# Designing a minibinder for ISG15

The target is ISG15, a ubiquitin-like modifier, from cod (Gadus). The site combines strands and loops, with hydrophobic side chains bordered by charged ones.

Target sequence: MNITITLLGGEPRPLIVPPGTTVGSLKILIFQKFHISPERLSVDKIILDDDLKDLSFYGVLPCANIFVLVQEPNNIQVFLKTEKGENHTYNIRPGETVAGFKVKVKQREGVAEDQQRLIHEGKQLDHGSHTLVSYNVREGSTIFLTGRLRGG

Starting binder, 89 residues: SMLIKRIVRAIEGAPPRIRHRIKEYLFDFATLIEDPEELDRALEMVLREARKIEKAKSDEERLRILRRLERKADRWLEEIRRENEEANQ

This is the structural model for those sequences.
């Protein structure tokens, strides 16, 4: 059976499902094909809320458009304290590296990566390939940004 | 669906819990509201609050805006569920 999967604000994506596919099996197929974790599914104003029911129980027909609410990854929230004393919020993945974070800081704060001095718990984040978590950065941590270590 | 795209873009920079909460309401409204004009009105309400979240200068302010959005959206959804239950009787 040919269907489409549509994420919030996304474009339709085709998926072929076997006859007798359950809602739970459909979630697995979506994960396997698109590498997204579906939380909830709906079609034609009906929420597919019983993973054990097949799609036909909900009246799903060929060429149906299935709307998907995706589970958000477990990002953590950290604060960047700028030289002006402002707190800016960053949402990072647990595996975010120092180098990856510096790219995000450049994009938002306008400070080149090699000019960034990032301090957490009194330690400079100076190994770009290491994760922020290896420096004990966690939910609610504050990372201090200085532009340079010389007097200016 | 254009309203949904605009809302999702407006909340891109918000903390993950705020983004996800708003996406839950978008999912519920898009699924449960049958009248297209009512859907547009609901999505326009969400967009107005999402734009305020986008312009907010602190996460404390974003949370206050989210709580206001939640009260409006929860009331809307409760009325929809009541109407849907009556229609199924």
């Amino acid at each position: 059976m040919n269907i489409t999967i549509t994420l919030l604000g996304g474009e339709p994506r085709p998926l072929i499902v076997p006859p007798g596919t359950t809602v739970g099996s459909l979630k697995i197929l979506i994960f396997q094909k698109f590498h997204i974790s579906p939380e909830r599914l709906s079609v034609d104003k009906i929420i597919l809320d019983d993973d054990l029911k097949d799609l036909s129980f909900y009246g799903v027909l060929p060429c149906a458009n299935i709307f998907v609410l995706v589970q958000e990854p477990n990002n953590i929230q950290v604060f960047l304290k700028t030289e002006k004393g402002e707190n800016h919020t960053y949402n990072i993945r647990p595996g975010e590296t120092v180098a990856g974070f510096k790219v995000k800081v450049k994009q938002r704060e306008g400070v080149a990566e090699d000019q960034q001095r990032l301090i957490h718990e009194g330690k400079q984040l100076d190994h770009g390939s290491h994760t922020l978590v290896s420096y004990n950065v966690r939910e609610g941590s504050t990372i201090f940004l200085t532009g340079r270590l010389r007097g200016g | 669906s254009m309203l949904i795209k605009r809302i999702v873009r407006a909340i891109e920079g918000a903390p993950p819990r705020i983004r996800h909460r708003i996406k839950e309401y978008l999912f519920d409204f898009a699924t449960l509201i049958e009248d297209p004009e009512e859907l547009d009105r609901a999505l326009e309400m969400v967009l107005r609050e999402a734009r305020k979240i986008e312009k907010a200068k602190s996460d404390e302010e974003r949370l206050r805006i989210l709580r206001r959005l939640e009260r409006k959206a929860d009331r809307w959804l409760e009325e929809i569920r009541r109407e849907n239950e009556e229609a199924n009787q």

Nothing here is measured: all structures and binding effects are model predictions. Each variant is compared with the parent, the best design so far, which changes only when stated. Residues belong to the binder unless marked as the target's.

## H20->R and L32->D

H20, in helix 2, hydrogen-bonds to target E39 and packs against target E72. L32 grazes target K45. Is this pair harmful or helpful?

Prediction: Very harmful, apparently. No reliable pose emerges, so contacts cannot explain why, although both new charges look complementary to their neighbors.

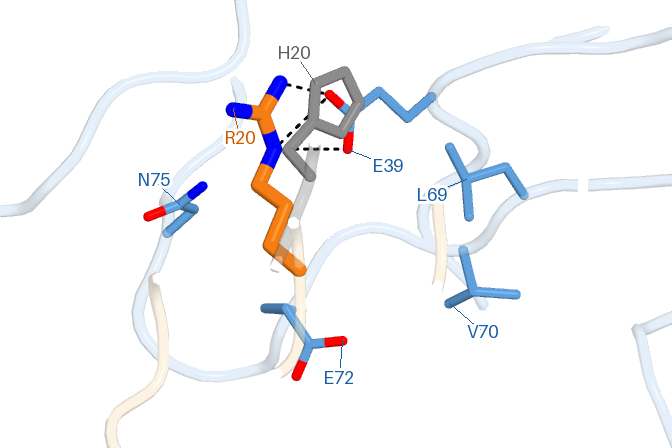
H20->R near target E39, L69 and E72, with old side chains gray, new ones orange and target residues blue. Here and below, any dashes link polar atoms that lie close in one sampled model; only those that persist from model to model count as bonds in the text.

## H20->V and L26->V

H20 bonds to target E39, while L26 brushes target L8. Is this variant better, worse or a tie?

Prediction: Far worse. Both valines stay near the same target residues, but V20 cannot hydrogen-bond to target E39, a plausible part of the cost.

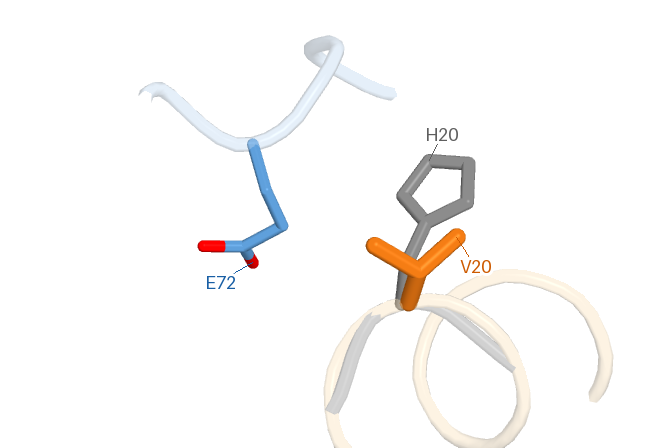
H20->V beside target E72, with the parent overlaid.

## K23->I and L26->V

K23 lies against target L8 and forms a salt bridge with target E72. L26 skims target L8. Would these substitutions tighten or loosen the grip?

Prediction: Loosen it greatly. I23 hardly reaches the target, and both K23 and R19 lose their bridges to target E72. New packing by V26 and F27 on target L8 seems insufficient compensation.

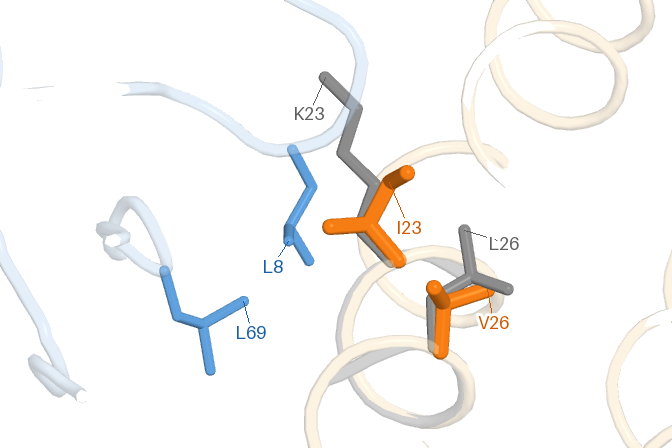
K23->I and L26->V near target L8 and L69, with the parent overlaid.

## A30->D and I33->L

A30 rests on target F67, and the backbone of loop residue I33 hydrogen-bonds to target K45. Should we expect improvement?

Prediction: No, expect a decline. D30 takes over the backbone bond but loses the contact with target F67. A carboxylate probably suits that aromatic neighbor poorly.

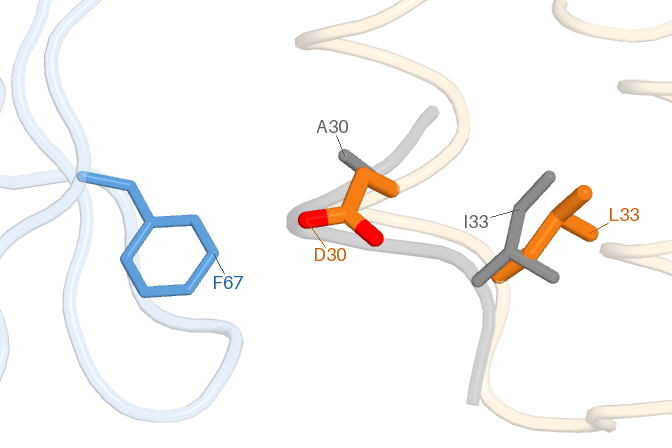
A30->D and I33->L with target F67.

## I4->M, F27->W, T31->V and L63->E

I4 touches target L8. F27 nestles among target R40, L41, S42, F67, V68 and L69. T31 hydrogen-bonds to target S42, and L63 has no steady contact. Would this variant be preferred?

Prediction: No; they bind about equally. W27 keeps the same partners, suggesting room for a larger ring. V31 trades its bond for packing on target I47, and M4 adds target G9.

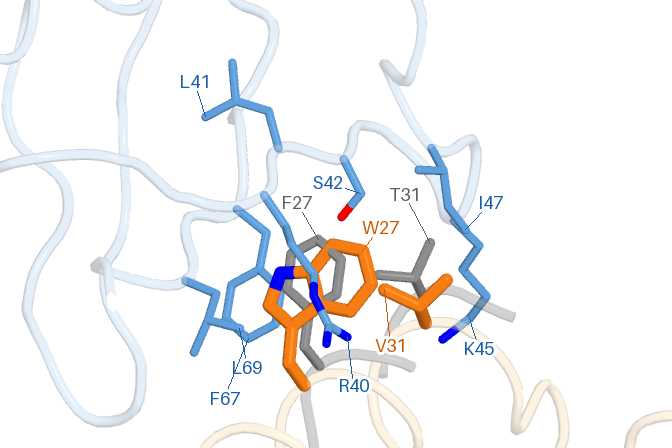
F27->W and T31->V among target R40, S42, I47 and F67.

## F27->Y and D59->N

F27 sits centrally against the target's strands, while D59 makes no lasting contact. Does this variant lose affinity?

Prediction: Yes, affinity is lost. Y27 hydrogen-bonds to target S42 and the nearby backbone, but those bonds may not repay the cost of burying a hydroxyl.

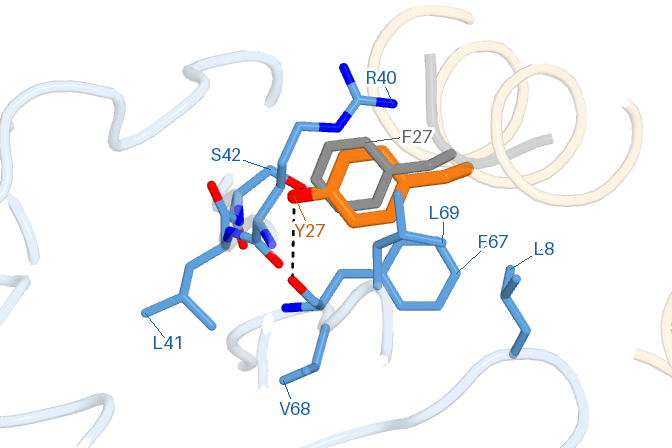
F27->Y among target R40, L41, S42 and F67.

## V8->S and L26->K

V8, in helix 1, packs against target L8, which L26 also grazes. Are these substitutions harmful or helpful?

Prediction: Harmful, apparently. S8 loses contact, K23 leaves target L8, and K5 loses its salt bridge to target E11. Polar replacements likely give the target's leucine poorer cover.

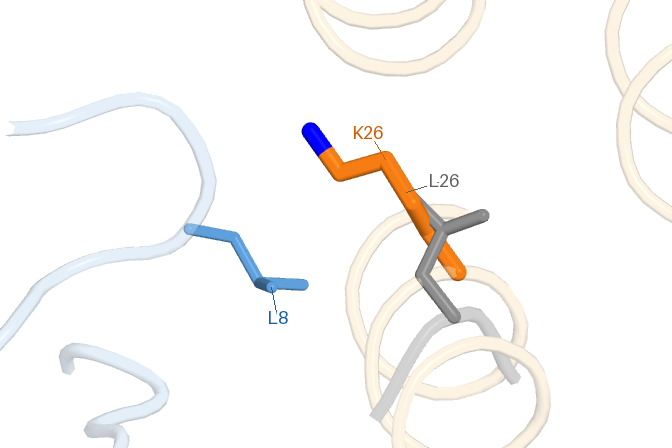
L26->K beside target L8.

## K5->N and H20->Y

K5 touches target G9 and pairs with target E11. H20 bonds to target E39. Better, worse or a tie?

Prediction: Worse. Y20 preserves the hydrogen bond, but neutral N5 cannot form the salt bridge, and I4 leaves target L8. A looser helix 1 may be responsible.

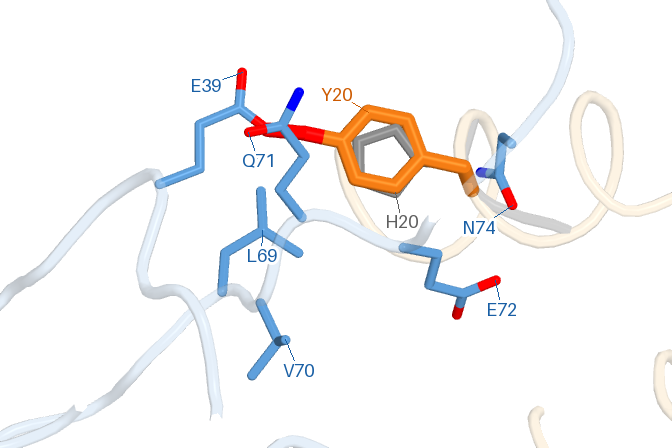
H20->Y near target E39, L69 and Q71, with the parent overlaid.

## H20->L and I33->S

H20 bonds to target E39, and I33's backbone to target K45. Would the grip tighten or loosen?

Prediction: It loosens. L20 packs against target E39 and E72, and S33 only brushes target K45. Both hydrogen bonds disappear, and either loss could matter.

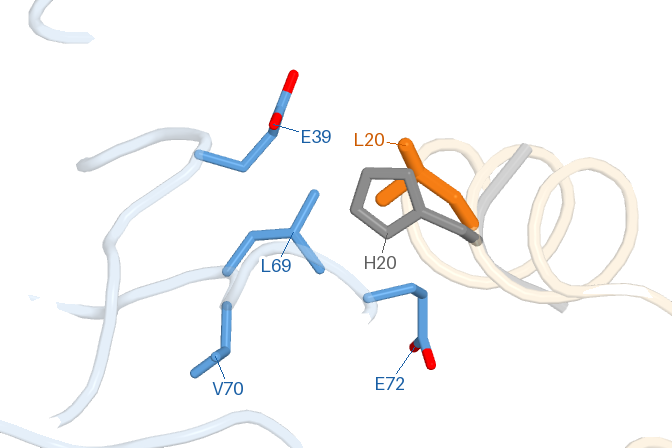
H20->L near target E39 and E72.

## K5->D, P15->I, R19->F and A30->V

K5 and R19 form salt bridges with target E11 and E72, respectively. A30 touches target F67, while P15 has no stable partner. Should the binder improve?

Prediction: No, expect a steep decline. The pose is too uncertain to read. Removing two positive charges and putting an acid near target E11 plausibly contributes.

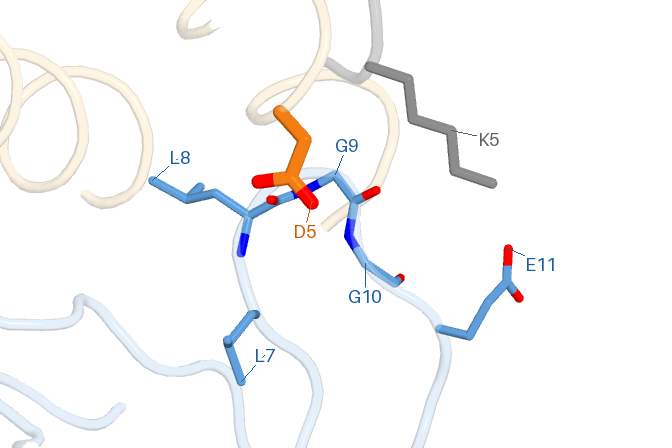
K5->D near target G9 and E11, placed on the parent's pose.

## D28->Y, A30->M, T31->V and E54->R

D28 pairs with target R40, A30 touches target F67, and T31 bonds to target S42. E54, in helix 3, lacks steady contact. Would this variant be preferred?

Prediction: Yes, it binds better and becomes the parent. The pose shifts. Y28 hydrogen-bonds to target R40 and joins V31 and F27 on target I47. M30 spans target L8 and F67, its backbone bonding to target K45.

Broader hydrophobic cover likely outweighs the loss of R19's salt bridge and F27's contacts with target F67 and V68. No single substitution can take the credit.

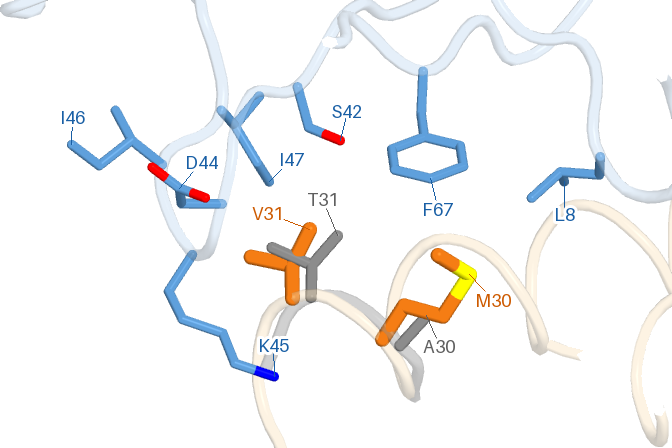
T31->V and A30->M near target L8, K45, I47 and F67, with the previous parent overlaid.

## V8->M, E24->D, Y25->R and E70->D

V8 now only skims target L8 and G9. E24 packs on target L69, near like-charged target E39. Y25 and E70 have no regular partners. Is affinity lost?

Prediction: Yes, a great deal. The pose moves and K5 leaves target G9, yet M8 packs on target L8 and D24 gains a salt bridge to target R40. These contacts do not explain the decline.

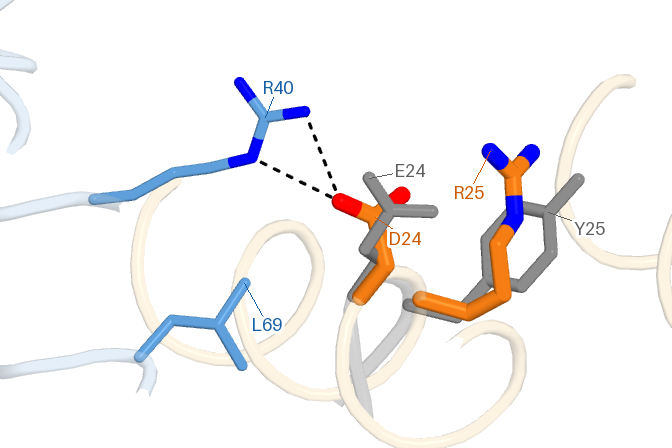
E24->D and Y25->R with target R40 and L69, with the parent overlaid.

## R17->Y, F27->I, V31->T and E34->K

F27 contacts target R40, L41, S42, I47 and L69. V31 packs on target K45 and I47, E34 grazes target K45, and R17 has no steady contact. Harmful or helpful?

Prediction: Very harmful, apparently. T31 regains the bond to target S42, but I27 packs only on target L8. A branched side chain probably cannot fill the ring's place.

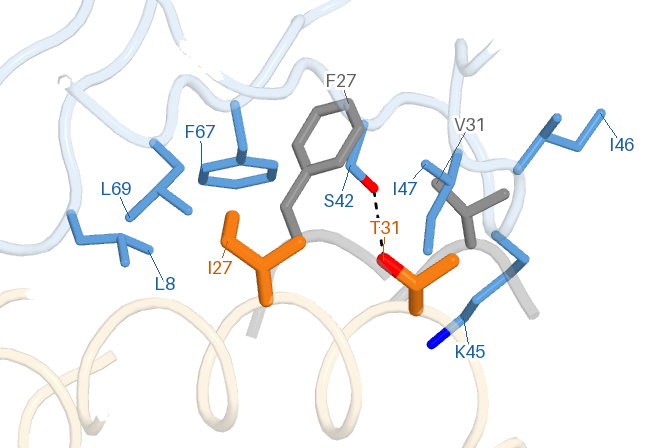
F27->I and V31->T near target L8, S42, I47 and L69.

## I22->V and K23->H

I22 makes no lasting contact. In this parent, K23 packs on target L8 without a salt bridge. Better, worse or a tie?

Prediction: Better, and both substitutions carry forward. H23 still rests on target L8, V22 has no partner, and F27 regains target V68. Helix 2 may settle more snugly, though the contacts change little.

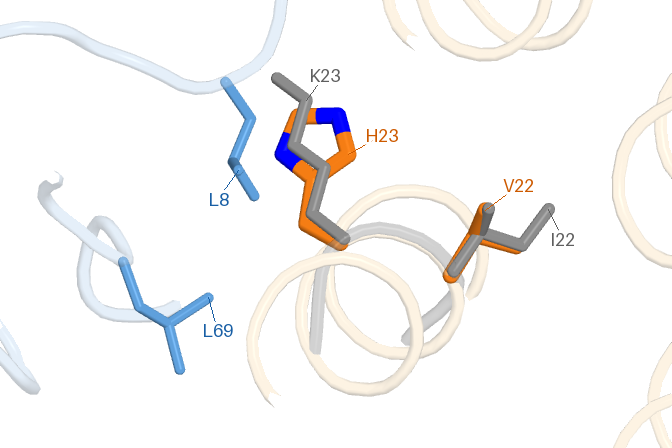
K23->H and I22->V with target L8 and L69.

## R17->H, Y28->Q, M30->L and V31->K

R17 now touches target E72. Y28 and V31 cover target I47, while M30 spans target L8 and F67. Would the grip tighten or loosen?

Prediction: It loosens sharply, leaving no dependable pose. Plausibly, Q28 and K31 strip hydrophobic cover from target I47, and K31 repels target K45.

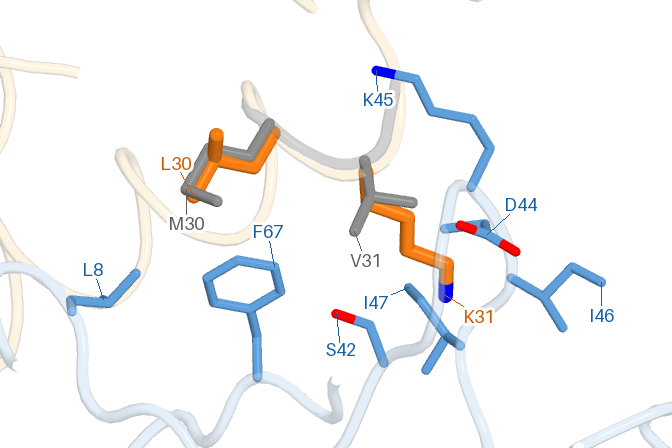
M30->L and V31->K near target K45, I47 and F67, placed on the parent's pose.

## I4->M, V31->I, I33->M and E34->K

I4 touches target L8, and V31 touches target K45 and I47. I33 bonds through its backbone to target K45, which E34 grazes. Should we expect improvement?

Prediction: No, expect a large decline. M4 and I31 add contacts and M33 keeps the bond, but F27 leaves target I47. Crowding by I31, or repulsion between K34 and target K45, could contribute.

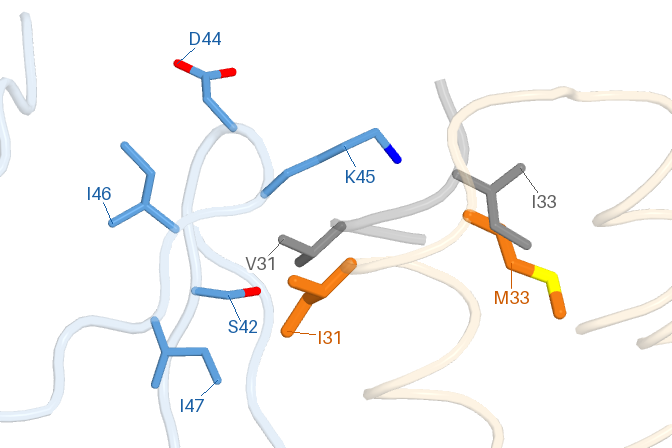
V31->I and I33->M near target S42, K45 and I47.

## What this target wants

The best design carries I22->V, K23->H, D28->Y, A30->M, T31->V and E54->R. It is predicted to bind far better than the start, with a confidently modelled interface.

Final sequence: SMLIKRIVRAIEGAPPRIRHRVHEYLFYFMVLIEDPEELDRALEMVLREARKIRKAKSDEERLRILRRLERKADRWLEEIRRENEEANQ

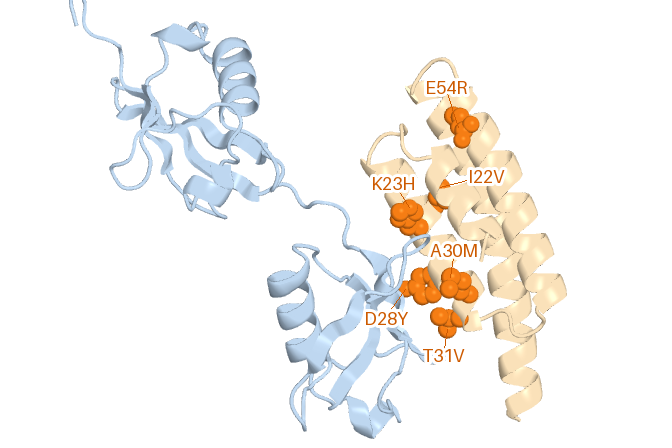
The final complex, with the target pale blue, the binder pale orange and substituted side chains as orange spheres.

Because substitutions come in groups, advice on individual positions is inference. The predictions favor an interface built on helix 2, with a nonpolar aromatic at 27: phenylalanine, or possibly tryptophan. Around it, they favor Y28 bonding to target R40, compact V31 on target I47, and long, flexible M30 across target L8 and F67.

At the edges, they favor H20 bonding to target E39, I4 and H23 on target L8, K5 paired with target E11, and I33's backbone bonded to target K45.

They argue against tyrosine or isoleucine at 27, aliphatic residues at 20, an acid at 5 or 30, and lysine at 31 or 34. Added hydrogen bonds or salt bridges do not by themselves ensure stronger predicted binding.